Researcher: The target is the Rad60/SUMO-like domain-containing protein from Turnera subulata, with this sequence: MPGDGSEDSHNNNNDDGRLPISVKGQDDVVVDYFFPHDRPLFRLMDEYCKRKKLVAGSVRFLYNGKRIRRTQTPAELGMGTEPGKHNMIDAFQFVHGGGFYCIKMLAK

The starting nanobody, numbered sequentially along its chain, is: QVQLQESGGGLVQPGGSLRLSCIASGRTFSINMMGWFRQVPGKERTFVSGIRWSSGRTYYVNSVKGRFTISRDRAKNTVYLQMNSLKPEDTAVYYCAASTSDNYTLYWGQGTQVTVSS

A model of the two together, with the target as the first chain:
Amino acid sequence: MPGDGSEDSHNNNNDDGRLPISVKGQDDVVVDYFFPHDRPLFRLMDEYCKRKKLVAGSVRFLYNGKRIRRTQTPAELGMGTEPGKHNMIDAFQFVHGGGFYCIKMLAK
Amino acid sequence: QVQLQESGGGLVQPGGSLRLSCIASGRTFSINMMGWFRQVPGKERTFVSGIRWSSGRTYYVNSVKGRFTISRDRAKNTVYLQMNSLKPEDTAVYYCAASTSDNYTLYWGQGTQVTVSS
């Protein structure tokens, strides 16, 4: 049985609770994922940075305007609780010394 | 590692129906979710519907609930999208997507055109 599930049953182990999540970068390009509901989002964040060839520490991720911490899960953020709502994460790079919040709030 | 081929698109009048199919091949035993996205020229590709492969749990965006039905045939490695009560706003290229248990990135088909016009 392929898959990274529990050791109990291979058919049930393939259902890791995935939901559709999208990440939108500053370039307005959206990358789509099917990502597990109960898995820490750093795994998604790191995959996004790898795909975009970005330094992982240089990117901040927001959901509904709030910074996502690396250990948070889609479940903890309430993703998938509103029918039909896109689970869109916004990704921003920041310049040295600060988080993107400081850059965004100060706006040139 | 996984290849996807859509079929079933075409031209249909408003109120009409189409059934899309997507056959997966390659390392298909690790597929854990499949779904459909659509893209209108000049706009971002957007999620339409998905199905968890083992459990069969389904997801729909609000604009298609009650009109579209996703289903799968695990023996044929095929996902279907039954599209009823089609509207001009449903006109798009429809893409099949799949994920495997060992990563989060999606495999994509090449797309099938659906055109709803009078």
């Amino acid at each position: 049985m392929p898959g990274d599930g529990s050791e109990d049953s291979h058919n049930n182990n393939n259902d890791d609770g995935r939901l559709p999540i999208s990440v939108k970068g500053q370039d307005d390009v959206v990358v789509d994922y099917f990502f597990p509901h109960d898995r820490p989002l750093f795994r998604l964040m790191d995959e996004y940075c790898k795909r975009k060839k970005l330094v992982a520490g240089s990117v901040r991720f927001l959901y509904n305007g709030k910074r996502i911490r690396r250990t948070q899960t889609p479940a903890e953020l309430g993703m998938g609780t509103e029918p039909g709502k896109h689970n869109m994460i916004d990704a921003f790079q920041f310049v040295h010394g600060g988080g993107f919040y400081c850059i965004k709030m100060l706006a040139k | 590692q996984v290849q996807l081929q859509e079929s079933g698109g075409g031209l249909v009048q408003p109120g009409g129906s189409l059934r899309l199919s997507c056959i997966a091949s390659g390392r298909t035993f690790s597929i854990n979710m499949m779904g459909w996205f659509r893209q209108v020229p000049g706009k971002e590709r957007t999620f339409v519907s998905g199905i968890r492969w083992s459990s069969g749990r389904t997801y729909y965006v609000n604009s298609v609930k009650g009109r579209f039905t996703i289903s799968r045939d695990r023996a044929k490695n095929t996902v279907y999208l039954q599209m009823n009560s089609l509207k001009p706003e449903d006109t798009a290229v429809y893409y099949c997507a799949a994920s495997t248990s060992d990563n989060y990135t999606l495999y994509w088909g090449q797309g099938t055109q659906v055109t709803v016009s009078s």

Modeller: All structures and binding effects here are computed rather than measured, so they may be mistaken.

Researcher: Does a variant with the binder mutations N32D, S54R and N103R gain or lose affinity?

Modeller: It loses a great deal of predicted affinity. In the starting design, Asn32 in CDR1 hydrogen-bonds to target Asp16, Ser54 in CDR2 grazes target Asn14 and Asp15, and the backbone of Asn103 in CDR3 bonds to target Arg18. The variant has no reliable placement. Asp32 might repel target Asp16, but the three effects can't be separated.

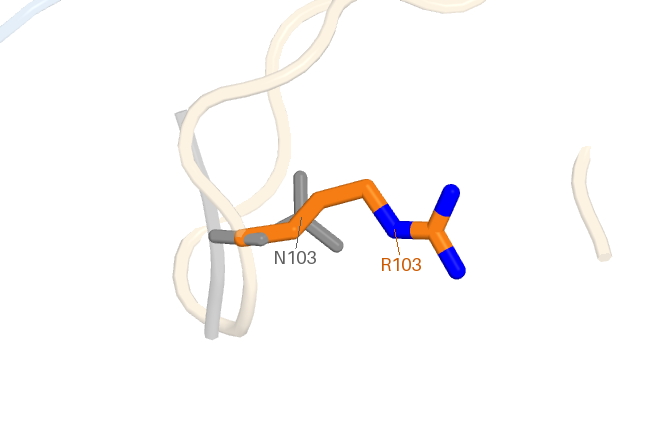
N103R on the earlier design's pose, with the old side chain gray, the new one orange and no target residue (blue in these close-ups) near enough to draw. Dashes in these pictures mark polar contacts in a single prediction; the discussion ignores those that don't recur across predictions.

Researcher: Does M33T improve affinity?

Modeller: No, predicted affinity drops sharply. Met33 in CDR1 lies against target Arg18 and Phe34, and with threonine the complex becomes uncertain. In these surroundings, the shorter side chain may fill that space poorly.

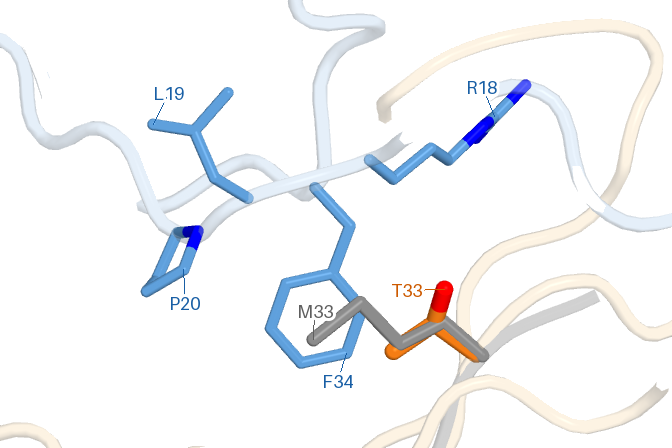
M33T overlaid on the earlier pose, with target Arg18, Leu19, Pro20 and Phe34.

Researcher: Is the variant with N103R alone a weaker or stronger partner?

Modeller: Stronger, the prediction says, and it becomes the current lead. Arginine keeps the same backbone hydrogen bond to target Arg18 that asparagine makes, so the contacts don't explain the gain. It does suggest that the first variant's trouble involves its other mutations.

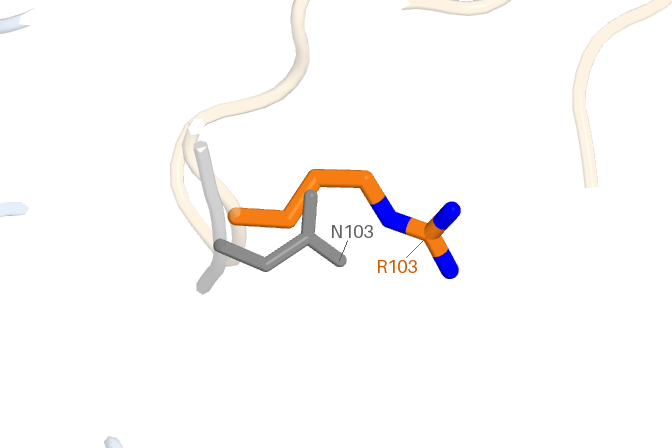
N103R, with no target residue close enough to show.

Researcher: Which way does affinity move with M33T on this new lead?

Modeller: Steeply downward, as predicted. Here Met33 touches target Leu19 as well as Arg18 and Phe34. The threonine variant again finds no dependable binding position, so Arg103 doesn't rescue it.

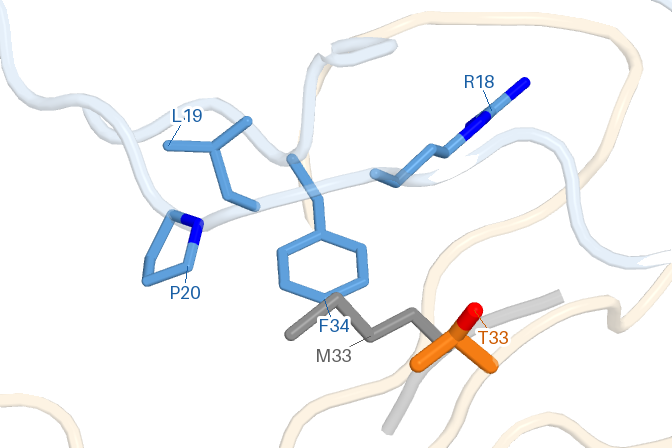
M33T beside target Arg18, Leu19, Pro20 and Phe34.

Researcher: Is affinity gained or lost with R52S, S54R and S99D?

Modeller: Much is lost in the prediction. Arg52 in CDR2 hydrogen-bonds to the backbone of target Gly17 and Arg18, whereas Ser52 bonds to that of target Asp15. Arg54 gains a backbone bond to target Asp15, and Asp99 in CDR3 forms a salt bridge with target Arg18. However, the binder shifts, and its Asn32 and Tyr59 lose their bonds to the target. The new pairings apparently don't compensate, though no single mutation can be blamed.

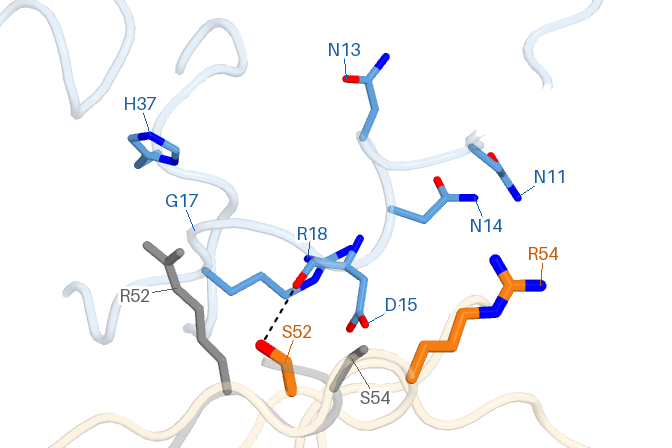
R52S and S54R near target Asn14, Asp15, Gly17 and Arg18.

Researcher: Does G35S raise affinity?

Modeller: No, computed affinity falls a long way. Gly35 in CDR1 only brushes target Phe34, and serine leaves the binder's placement unresolved. There may be no room for a side chain beside that ring.

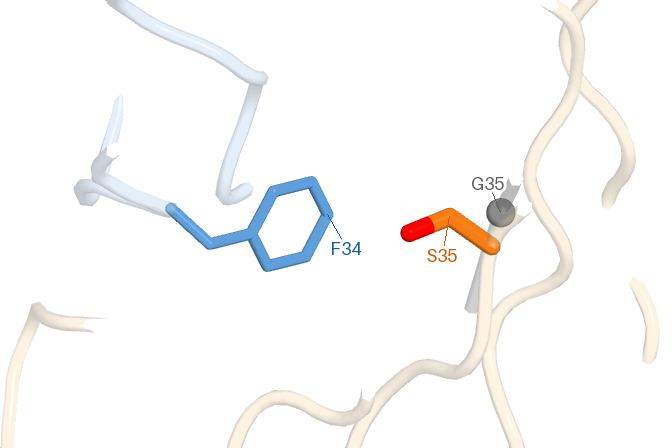
G35S next to target Phe34.

Researcher: Does N32L make a weaker or stronger partner?

Modeller: Far weaker, by prediction. Leucine keeps the contact with target Arg18 but cannot make asparagine's hydrogen bond to target Asp16. The binder moves, its Met33 leaves target Arg18 and Leu19, and its Ser55 lets go of target Asp15. The amide probably helps hold this acidic target loop.

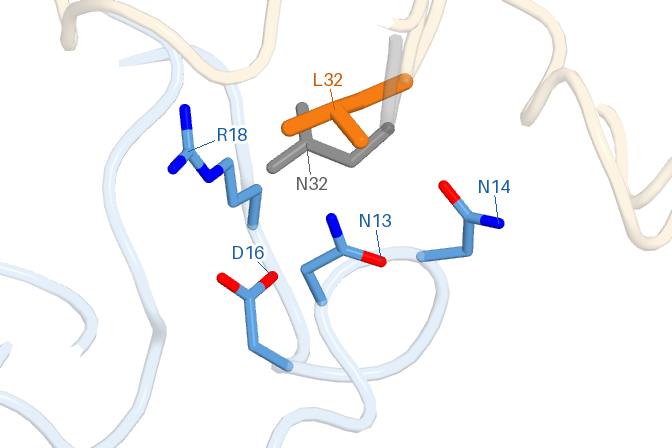
N32L with target Asn13, Asn14, Asp16 and Arg18.

Researcher: Where does affinity go with M33I, S54R and R103D?

Modeller: Sharply down in the model, with no trustworthy complex. The mutations put a branched side chain near target Phe34, enlarge a residue that skims target Asp15, and reverse the charge at binder position 103. Their shares of the loss are unknown.

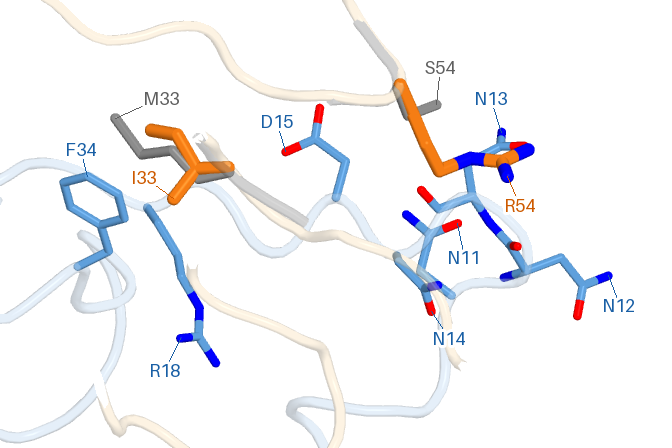
M33I and S54R superimposed on the earlier pose, near target Asn14, Asp15, Arg18 and Phe34.

Researcher: Does the T105G variant gain or lose affinity?

Modeller: It gains predicted affinity and becomes the current lead. Thr105 in CDR3 rests against target Tyr33 and Glu47, while glycine instead makes a backbone hydrogen bond to that glutamate. Binder Tyr104 adds its own backbone bond to target Glu47, plus contacts with target Arg18 and Tyr33. Removing the side chain seems to let CDR3 settle against the helix carrying the glutamate.

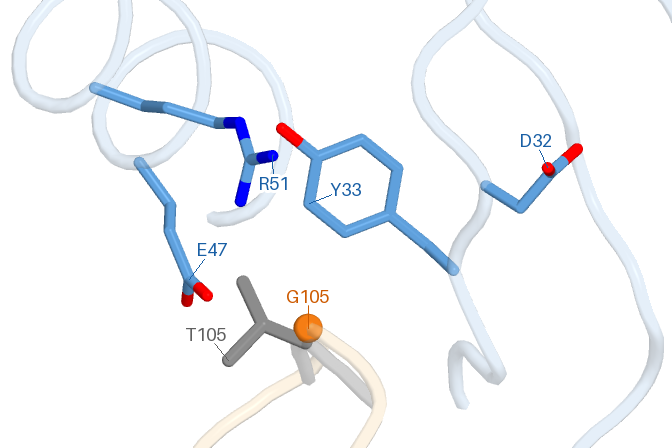
T105G with target Asp32, Tyr33, Glu47 and Arg51.

Researcher: Do S55D, S101D and Y104V together improve affinity?

Modeller: No, predicted affinity is much lower. Position 55 in CDR2 has no lasting contact before or after, and position 101 in CDR3 stays at the fringe of target Arg18. Tyr104, however, touches a broad patch including target Phe35, Pro36 and Arg43, and hydrogen-bonds to target Arg39. Valine reaches only target Tyr33 and Glu47, and neighbouring CDR3 backbone bonds disappear. Losing the ring is the likeliest cause, though it isn't isolated here.

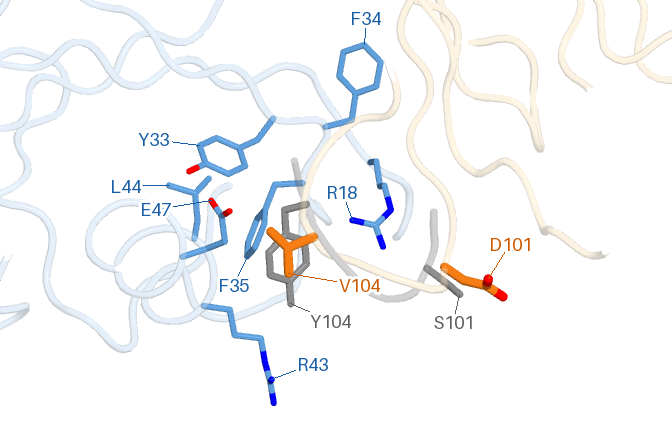
Y104V and S101D with target Arg18, Tyr33, Phe35, Arg43 and Glu47.

Researcher: Is the M33E variant weaker or stronger?

Modeller: Much weaker, the model suggests, and it yields no credible binding arrangement. Glutamate could in principle pair with target Arg18, but burying a charge where methionine meets target Phe34 is probably costly.

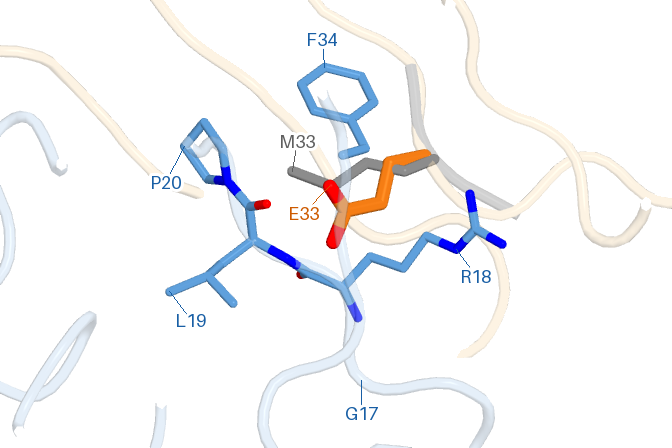
M33E placed on the earlier pose, with target Arg18, Leu19, Pro20 and Phe34.

Researcher: In which direction does L106Y take affinity?

Modeller: Far downward in the prediction. Leu106 in CDR3 sits on the target strand formed by Asp32, Tyr33 and Phe34. With tyrosine the docking is uncertain, perhaps because the larger, rigid ring doesn't fit there.

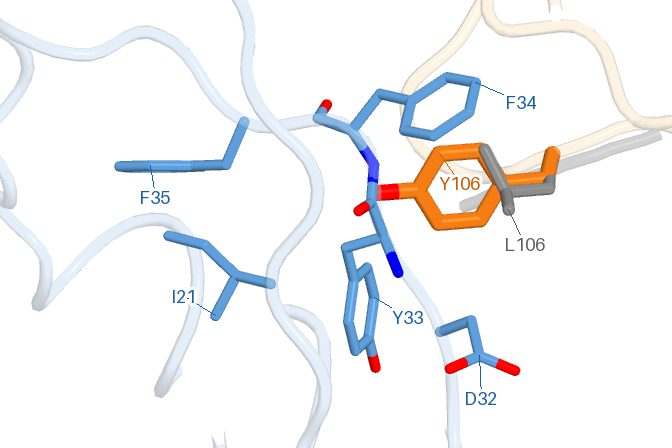
L106Y modelled on the earlier pose, against target Asp32, Tyr33 and Phe34.

Researcher: Do N32I, Y59T and G105T bring a gain or a loss?

Modeller: A large predicted loss. Ile32 touches target Arg18 and Phe34 but gives up the bond to target Asp16. Thr59 in CDR2 trades tyrosine's bond to the target Arg18 backbone for contact with target Pro83, and Thr105 bonds to target Arg51 instead of Glu47. The binder shifts, bringing its Arg103 near the like charge of target Arg51 and pulling its framework Phe37 off the target. This fits the single mutations at 32 and 105, without apportioning blame.

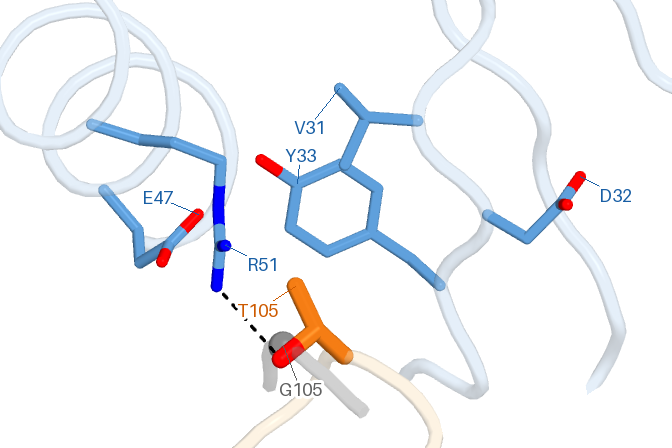
G105T with target Asp32, Tyr33, Glu47 and Arg51.

Researcher: Is affinity improved by Y104L?

Modeller: No, modelled affinity drops heavily. Leucine still touches target Tyr33, Phe35, Arg43 and Glu47, but loses tyrosine's hydrogen bonds, including those to target Arg39 and the Phe34 backbone. The binder slips, breaking bonds from its Ser99 and Arg103 to target Arg18 and from its Gly105 to target Glu47. Hydrophobic bulk alone seems insufficient, and tyrosine probably anchors the whole loop.

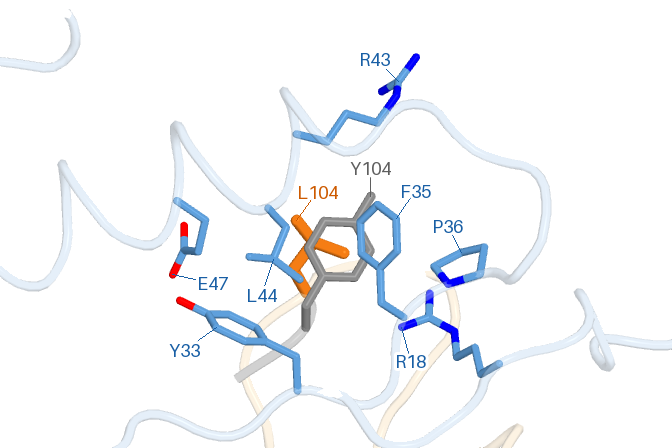
Y104L among target Tyr33, Phe35, Pro36, Arg43 and Glu47.

Researcher: Does S99I give a weaker or stronger partner?

Modeller: A far weaker one, as computed, with no convincing fit to the target. Ser99 hydrogen-bonds to target Arg18 while touching target Phe34. Isoleucine removes the hydroxyl and may crowd both.

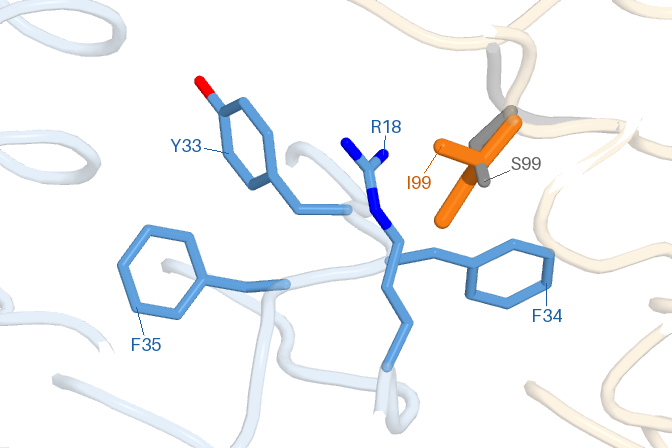
S99I laid over the earlier pose, with target Arg18, Tyr33, Phe34 and Phe35.

Researcher: Which way does affinity move with M33T, M34V and R52S?

Modeller: Upward in the prediction, making this the current lead. Thr33 keeps contact with target Phe34 but leaves target Arg18, and binder Val34 in CDR1 only grazes that phenylalanine, as methionine does. Ser52 gives up arginine's bond to the target Arg18 backbone. Meanwhile, binder Asn32 gains a hydrogen bond to target Arg18, Ser54 bonds to the target Asp15 backbone, and Ser55 rests against that aspartate.

Smaller side chains may let CDR1 and CDR2 reseat together. M33T and R52S both appear in earlier losing variants, but this one also carries Val34 and Gly105, so context seems to matter and no single mutation earns the credit.

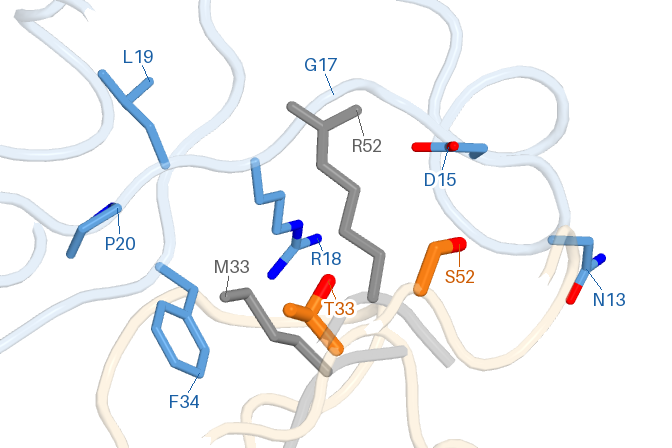
R52S and M33T with target Asp15, Gly17, Arg18 and Phe34.

Researcher: Which design is best overall?

Modeller: That last variant, carrying M33T, M34V, R52S, N103R and T105G. It is predicted to bind far better than the start, with a confidently modelled interface. Its sequence is: QVQLQESGGGLVQPGGSLRLSCIASGRTFSINTVGWFRQVPGKERTFVSGISWSSGRTYYVNSVKGRFTISRDRAKNTVYLQMNSLKPEDTAVYYCAASTSDRYGLYWGQGTQVTVSS

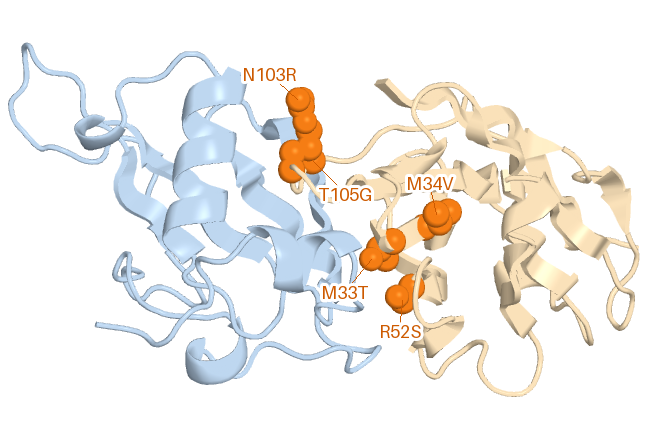
The final complex, with the target pale blue, the binder pale orange and side chains that differ from the start as orange spheres.

Researcher: What does this target want from a binder?

Modeller: The predictions favor a CDR3 with tyrosine at 104, spanning the target's strand and helix, and glycine at 105, whose backbone meets target Glu47. They also prefer arginine to asparagine at 103, for unclear reasons.

Around target Phe34, they favor close-fitting binder residues: Gly35, Ser99 and Leu106, supported by framework Phe37 and Phe47. Target Arg18 and the acidic loop at Asp15 and Asp16 suit hydrogen-bonding partners, notably binder Asn32, Ser54, Ser55, Ser99 and the CDR3 backbone. Threonine at binder position 33 is favored only in the combination with Val34 and Ser52, on the Gly105 lead.

They argue against aliphatic replacements at binder positions 32 and 104, extra bulk at 35, 99, 105 and 106, and a negative charge at 33. A new salt bridge offers little predicted benefit when the surrounding hydrogen bonds come apart.